Interviewer: What surface does the binder cover on this target, the 8-oxo-dGTP diphosphatase from Legionella?

Designer: Its two helices cover hydrophobic strands, neighboring loops and an acidic patch. The structures and outcomes here are all computed, with no affinity measured.

Interviewer: The target sequence is: MKVAVAVITDARQRILITQRSQKTTHAGYWEFPGGKLEAGEEATLALIREIEEEVGLEVLHYTFLGEVNHTYSQHRVSLLIYHVDKFSGEAYPREGQMDLRWVDANSLQQFAFPAANLEIIKLLKKQHIIYR

The starting binder, our first template, is: QKKKKKSDDDDDDDAELRSLAEEAEEEFERALANGGSGGSSEEVYQALFAALFVYKIYLRHLRRKAQ

This is the structural model for those sequences.
């Protein structure tokens, strides 16, 4: 299973995060936009599609950040992580998310997915997108 | 807009996603219960990160079936 994951930054280098719906497992957790590749779909097309579907932005520029892999007993999940630094439109919750926020990278640790923050922060620093 | 239900394909996808989501939930809860502080590794963080997307994917699958 391949998953496109979006790290979307604005002109102030803030990162877009969304809060899971109250009607879901682990409601209230924060996450990045993203989703599963469809059969035969290229990862970059999945990225563009998922961003539009989830938050209503049109992607204008992206770069690959890296890949996070995890293996379950019968399945491998590959998270293909992209940085989106140019887009058009205004972000809003299109798929029933509770909330949507632009947050400074240093504030990611304050949200309820602290384990995932370290992986994204490492990738952003490795690519010199954020400092410290 | 095409309503297609191939019982075998649809049931196989549902069973695969359900099994994956159940395993991801068990791993997620186990990782949280163990704290992962002194024994934490990058692998624990990657597992927690993956599980959030697995849940999202499974919930979307369920919504599509309900329509």
């Amino acid at each position: 299973m391949k998953v496109a994951v979006a790290v979307i930054t604005d002109a102030r280098q803030r990162i877009l995060i969304t809060q899971r719906s109250q009607k879901t497992t682990h409601a209230g957790y924060w996450e990045f936009p993203g989703g599963k590749l469809e059969a035969g779909e290229e990862a970059t097309l999945a990225l563009i599609r998922e961003i539009e579907e989830e938050v209503g932005l049109e992607v204008l520029h992206y770069t690959f950040l890296g890949e996070v892999n995890h293996t379950y007993s019968q399945h491998r999940v590959s998270l293909l992580i992209y940085h989106v630094d140019k887009f058009s439109g205004e972000a809003y919750p299109r798929e029933g998310q509770m909330d949507l926020r632009w947050v400074d990278a240093n504030s990611l640790q304050q949200f309820a997915f602290p384990a995932a923050n370290l992986e994204i922060i490492k990738l952003l620093k490795k690519q010199h997108i954020i400092y410290r | 807009q095409k309503k297609k239900k191939k019982s075998d394909d649809d049931d196989d996808d549902d069973a695969e996603l359900r099994s994956l989501a159940e395993e991801a939930e068990e791993e997620f809860e186990r990782a949280l219960a163990n704290g992962g502080s002194g024994g934490s590794s990058e692998e624990v963080y990657q597992a927690l990160f993956a599980a959030l997307f697995v849940y999202k994917i499974y919930l979307r699958h369920l919504r599509r079936k309900a329509q």

What happens when Ile57, in the binder's second helix, goes to Leu?

Designer: Predicted binding is greatly reduced. Ile57 rests against the target's Met1 and Lys36, whereas the Leu variant has no reliable placement. Both are hydrophobic, so shape may matter here.

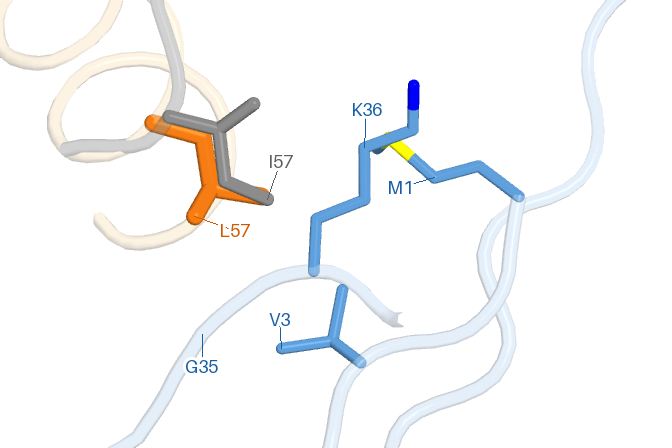
Ile57 to Leu near target Met1, Val3 and Lys36, with the old side chain gray, the new orange and target residues blue. Here and below, any dashes link polar atoms that lie close in one sampled model; a bond that most other predictions lack is treated as absent in the text.

Interviewer: And Tyr55 to Ser, on the same helix?

Designer: That is a better predicted binder and becomes the template. Tyr55 packs against and hydrogen-bonds to target His26, while Ser bonds to target Arg20. Binder Leu52 gains contact with target His26 and Pro114, suggesting that removing the ring lets the helix settle.

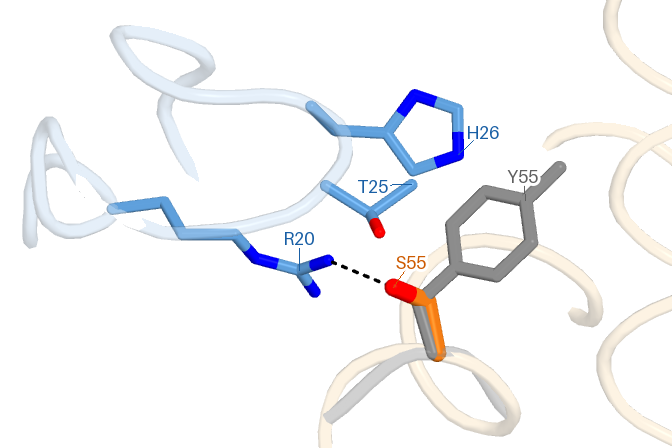
Tyr55 to Ser, with target Arg20, Thr25 and His26.

Interviewer: What about Gln46 to Arg with Phe53 to Tyr?

Designer: Predicted binding is essentially unchanged, so the template stays. Arg46 adds a salt bridge to target Glu119. Tyr53 keeps the ring's hydrophobic contacts and bonds to the backbone of target Phe32, but binder Lys56 loses its bond there, possibly an even trade.

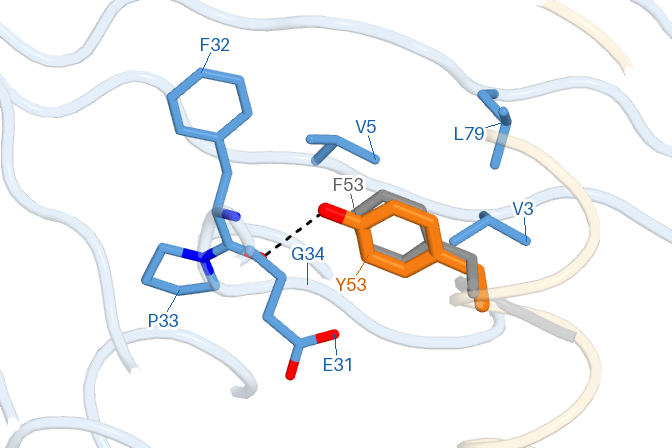
Phe53 to Tyr, with target Val3, Val5, Phe32 and Leu79.

Interviewer: In the first helix, how does Glu23 to Asp fare?

Designer: It is predicted to be neutral. The shorter acid still touches target Ser73 but loses its hydrogen bonds there and its contact with Tyr72. Those interactions seem dispensable.

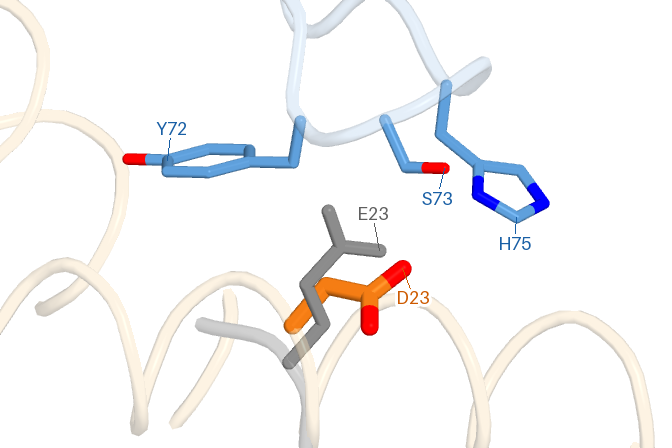
Glu23 to Asp, with target Tyr72, Ser73 and His75.

Interviewer: Suppose Phe49 goes to Val and Arg60 to Ile.

Designer: The result is a poorer predicted binder. Phe49 reaches the target's Val68, Leu79, Ile81, Ala116 and Ile120, while Val keeps only Leu79 and Ala116. Ile60 gives up Arg's salt bridges to target Glu50, Glu54 and Glu95. Either loss could be responsible.

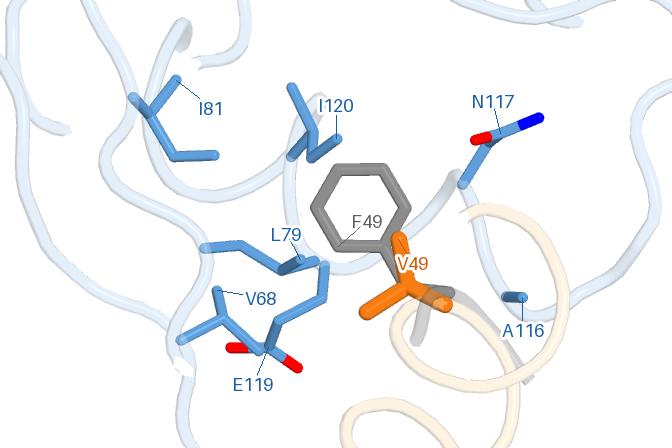
Phe49 to Val, with target Val68, Leu79, Ile81, Ala116 and Ile120.

Interviewer: How about Glu16 to Met with Glu23 to Gln?

Designer: The prediction barely moves, and neither is kept. Met16 lies against target His75, which Glu only grazes. Gln23 preserves the hydrogen bonds to target Ser73, which need no charge.

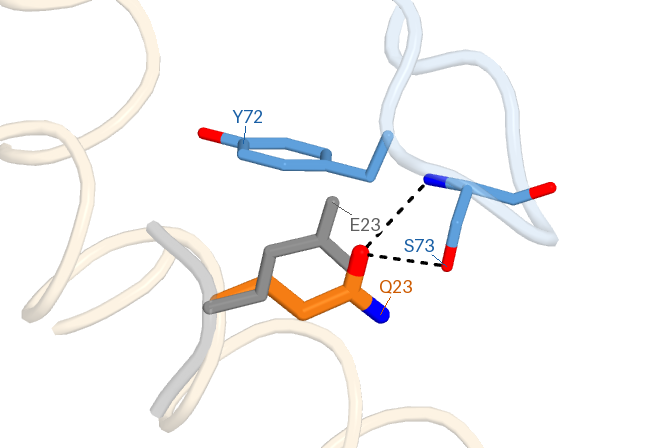
Glu23 to Gln, with target Tyr72 and Ser73.

Interviewer: What does Ile57 to Val do?

Designer: It leaves predicted binding about level. Val retains target Met1 and Lys36. Like Ile, and unlike Leu, it branches at the beta carbon, which may be the shape this spot accepts.

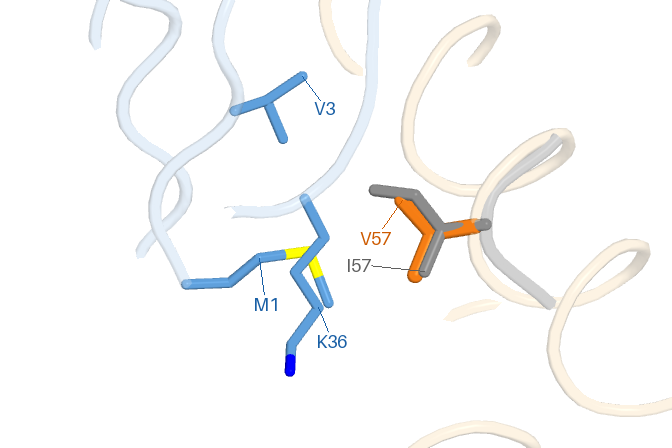
Ile57 to Val, with target Met1, Val3 and Lys36.

Interviewer: And Leu20 to Phe with Glu25 to Lys, both in the first helix?

Designer: Together they are predicted to be deleterious. Phe20 keeps Leu's contacts with target Met1, Tyr72 and His75, adding Arg76 and Val77. Lys25 touches target Thr25 in place of Glu's hydrogen bond to His26. Crowding or the charge reversal might outweigh the extra packing.

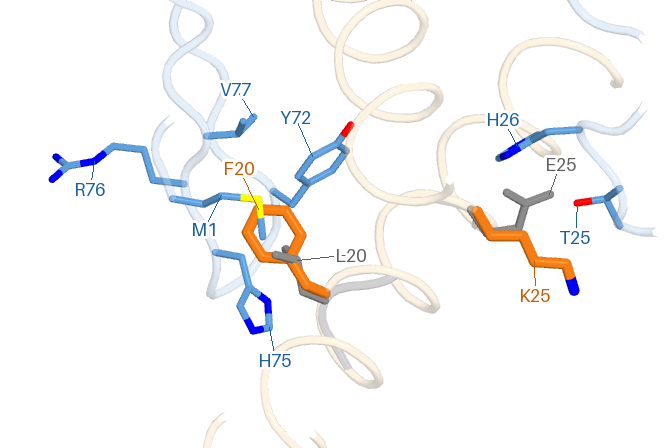
Leu20 to Phe and Glu25 to Lys, with target Met1, Thr25, His26, Tyr72 and His75.

Interviewer: What comes of Glu16 to Met with Ala50 to Phe?

Designer: Predicted binding improves, and both enter the template. Ala50, in the second helix, touches target His70 and Tyr72, whereas Phe spreads across Val68, Asn69, His70, Val77 and Leu79. Met16 again meets target His75. Its earlier pairing was neutral, so the ring covering those strands is the likelier cause, though this step doesn't isolate it.

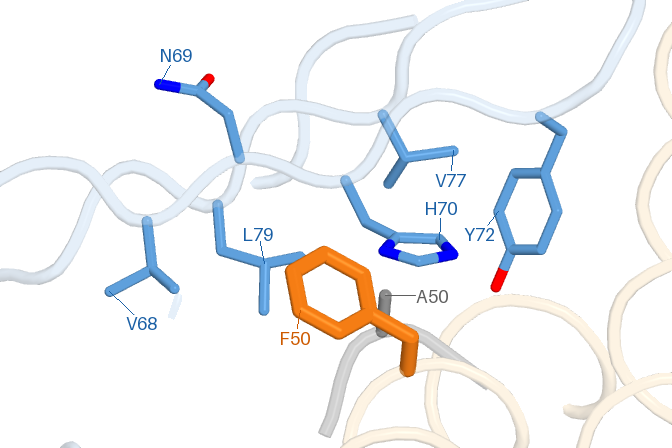
Ala50 to Phe, with target Val68, Asn69, His70, Val77 and Leu79.

Interviewer: Does Glu25 to Gln change anything?

Designer: It is neutral in the predictions. The amide hydrogen-bonds to target His26 as the acid does, so the negative charge appears optional.

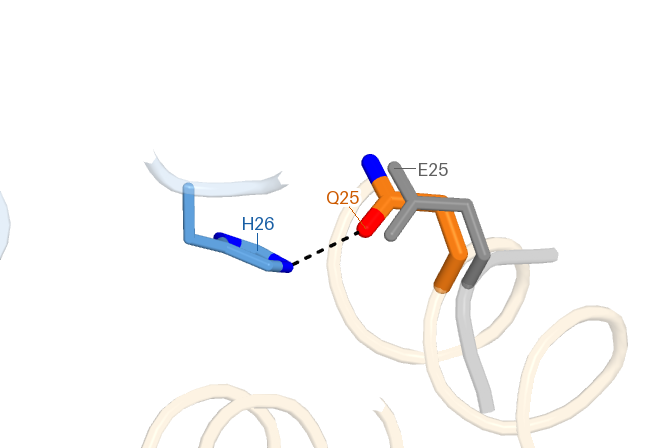
Glu25 to Gln, with target His26.

Interviewer: What about Leu17 to Met with Phe50 to Asp?

Designer: That makes a far poorer predicted binder, with no dependable bound arrangement. Leu17 only brushes target Met1 and Lys36, while Phe50 covers largely hydrophobic strands. Burying an acid there is probably costly, although Met17 may contribute.

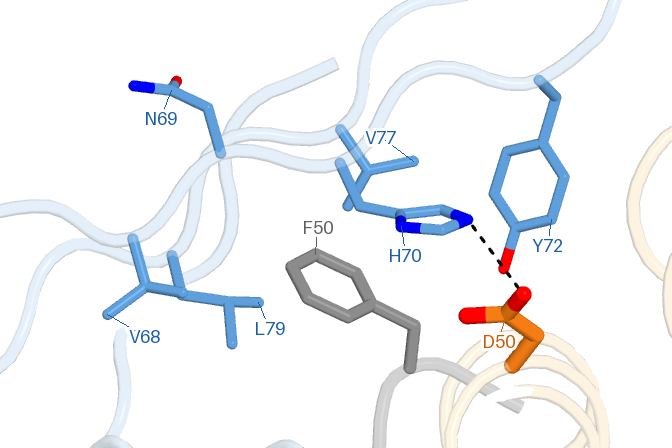
Phe50 to Asp, with target Val68, His70, Val77 and Leu79.

Interviewer: And Ser19 to His, in the first helix?

Designer: Predicted binding stays much the same. Neither side chain makes lasting contact with the target, which probably explains it.

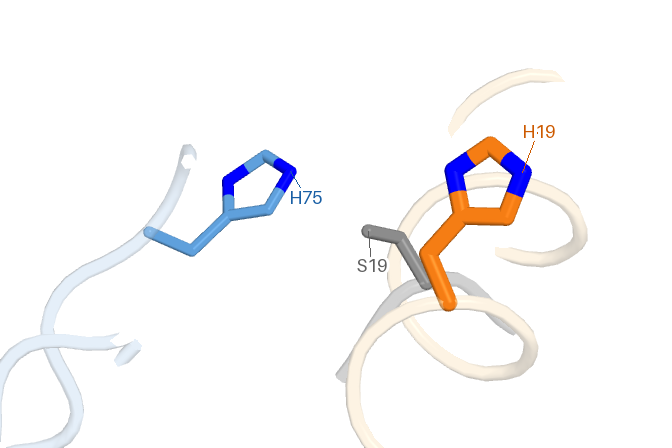
Ser19 to His, with target His75.

Interviewer: How do Tyr45 to Arg and Phe53 to Tyr fare together?

Designer: The pair is predicted to be neutral. In the second helix, Tyr45 touches target Pro114 and Ala115, while Arg keeps only Ala115. Tyr53 again takes over binder Lys56's bond to the target's Phe32 backbone.

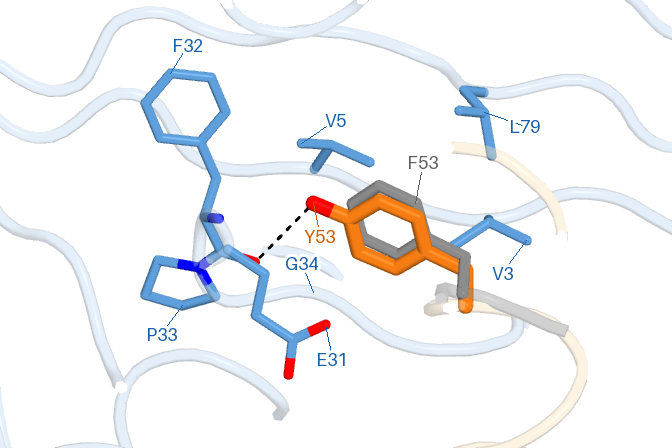
Phe53 to Tyr, with target Val3, Val5, Phe32, Gly34 and Leu79.

Interviewer: Suppose Phe50 goes to His and Ile57 to Tyr.

Designer: Predicted binding falls sharply, and the model finds no convincing complex. His is more polar than the Phe covering the target's strands, and Tyr is bulkier than the Ile beside target Met1, Val3, Gly35 and Lys36. Either might disrupt the fit.

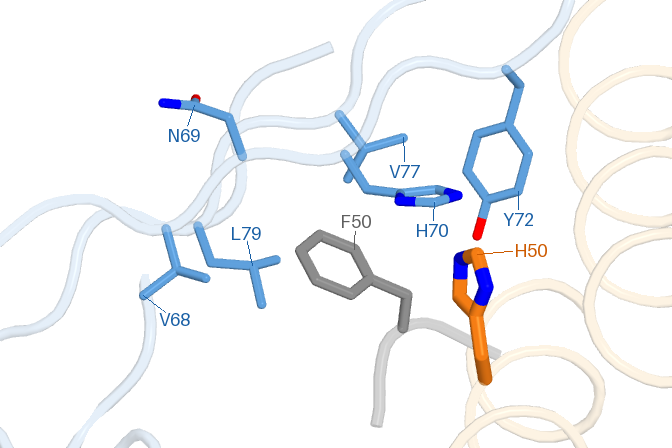
Phe50 to His, laid onto the earlier design's pose, with target Val68, His70, Val77 and Leu79.

Interviewer: What about Tyr45 to Asp with Leu59 to Glu?

Designer: They are predicted to be beneficial, and both join the template. Asp45 keeps Tyr's contacts and hydrogen-bonds to the backbone of target Ala115 and Ala116, near a helix start, where acids are often welcome. Leu59 only packs against target Thr24, while Glu adds a salt bridge to Arg20 and hydrogen bonds to Thr25. Neither mutation can take sole credit.

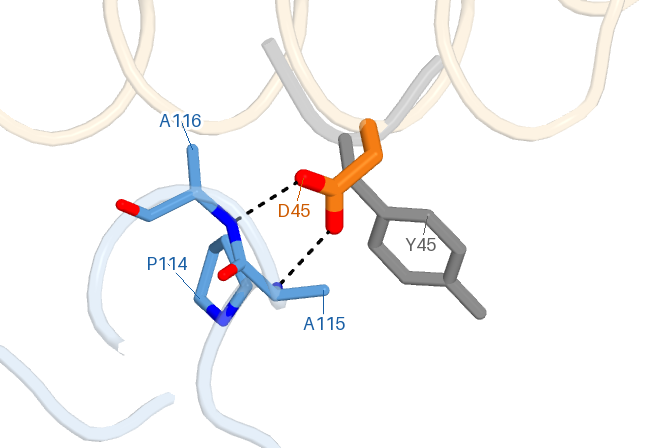
Tyr45 to Asp, with target Pro114, Ala115 and Ala116.

Interviewer: And Glu23 to Asp combined with Ile57 to Val?

Designer: Predicted binding is effectively unchanged, as with each alone. Asp23 keeps a bond to target Ser73 but loses the one to its backbone. Val57 gives up target Val3 while retaining Met1, Gly35 and Lys36.

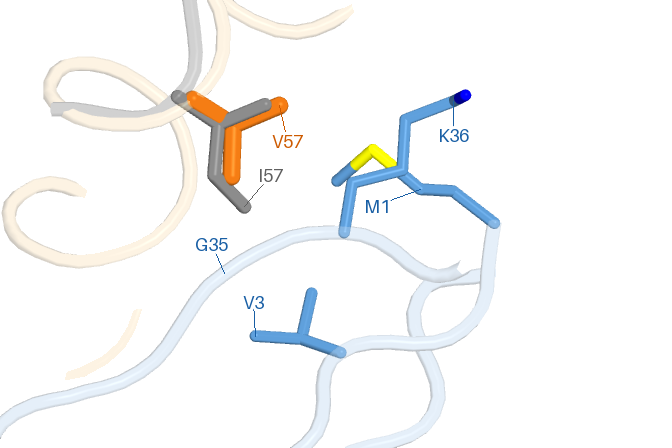
Ile57 to Val, with target Met1, Val3, Gly35 and Lys36.

Interviewer: What happens with Glu27 to Tyr and Glu59 to Thr?

Designer: This step is predicted to be neutral, leaving the template in place. In the first helix, Tyr27 replaces a hydrogen bond to target His70 with packing on His70 and Tyr72. Thr59 loses all of Glu's steady contacts, and binder Asp45 loses its backbone bonds. Perhaps the ring compensates, but the contacts don't settle it.

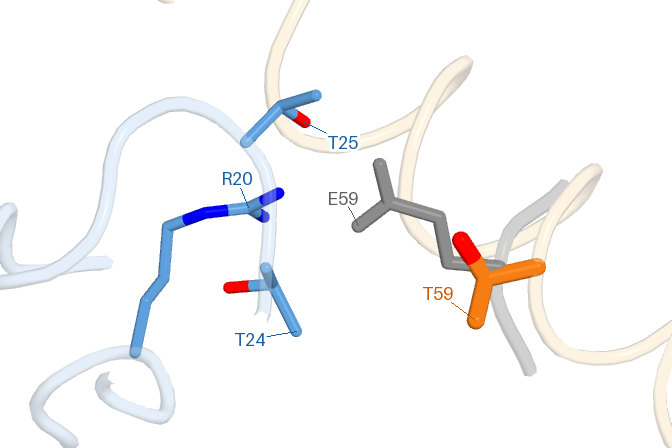
Glu59 to Thr, with target Arg20, Thr24 and Thr25.

Interviewer: Which design comes out best overall?

Designer: The template carrying Glu16 to Met, Tyr45 to Asp, Ala50 to Phe, Tyr55 to Ser and Leu59 to Glu. It is a far better predicted binder than the start, with a confidently modelled interface.

Its sequence is: QKKKKKSDDDDDDDAMLRSLAEEAEEEFERALANGGSGGSSEEVDQALFFALFVSKIYERHLRRKAQ

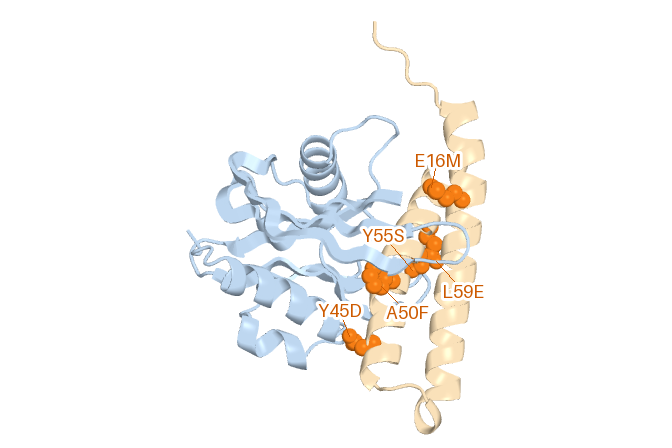
The final complex, with the target pale blue, the binder pale orange and side chains differing from the start as orange spheres.

Interviewer: So what does this target want from a binder?

Designer: The predictions favor an aromatic core on the second helix, with Phe49, Phe50 and Phe or Tyr at 53 covering the surface around target Leu79. They favor Ile or Val at 57 and a small polar Ser at 55. Binder Lys56 and Arg60 meet the acidic patch around target Glu54. Asp45 and Glu59 are favored as a pair, though their hydrogen bonds may be replaceable. On the first helix, Leu20 sits against target Tyr72, while 19, 23 and 25 tolerate the polar swaps made singly.

The predictions argue most directly against Leu at 57. From paired mutations, they also caution against Asp or His at 50, Tyr at 57, shrinking Phe49 while removing Arg60's charge, and combining Phe20 with Lys25.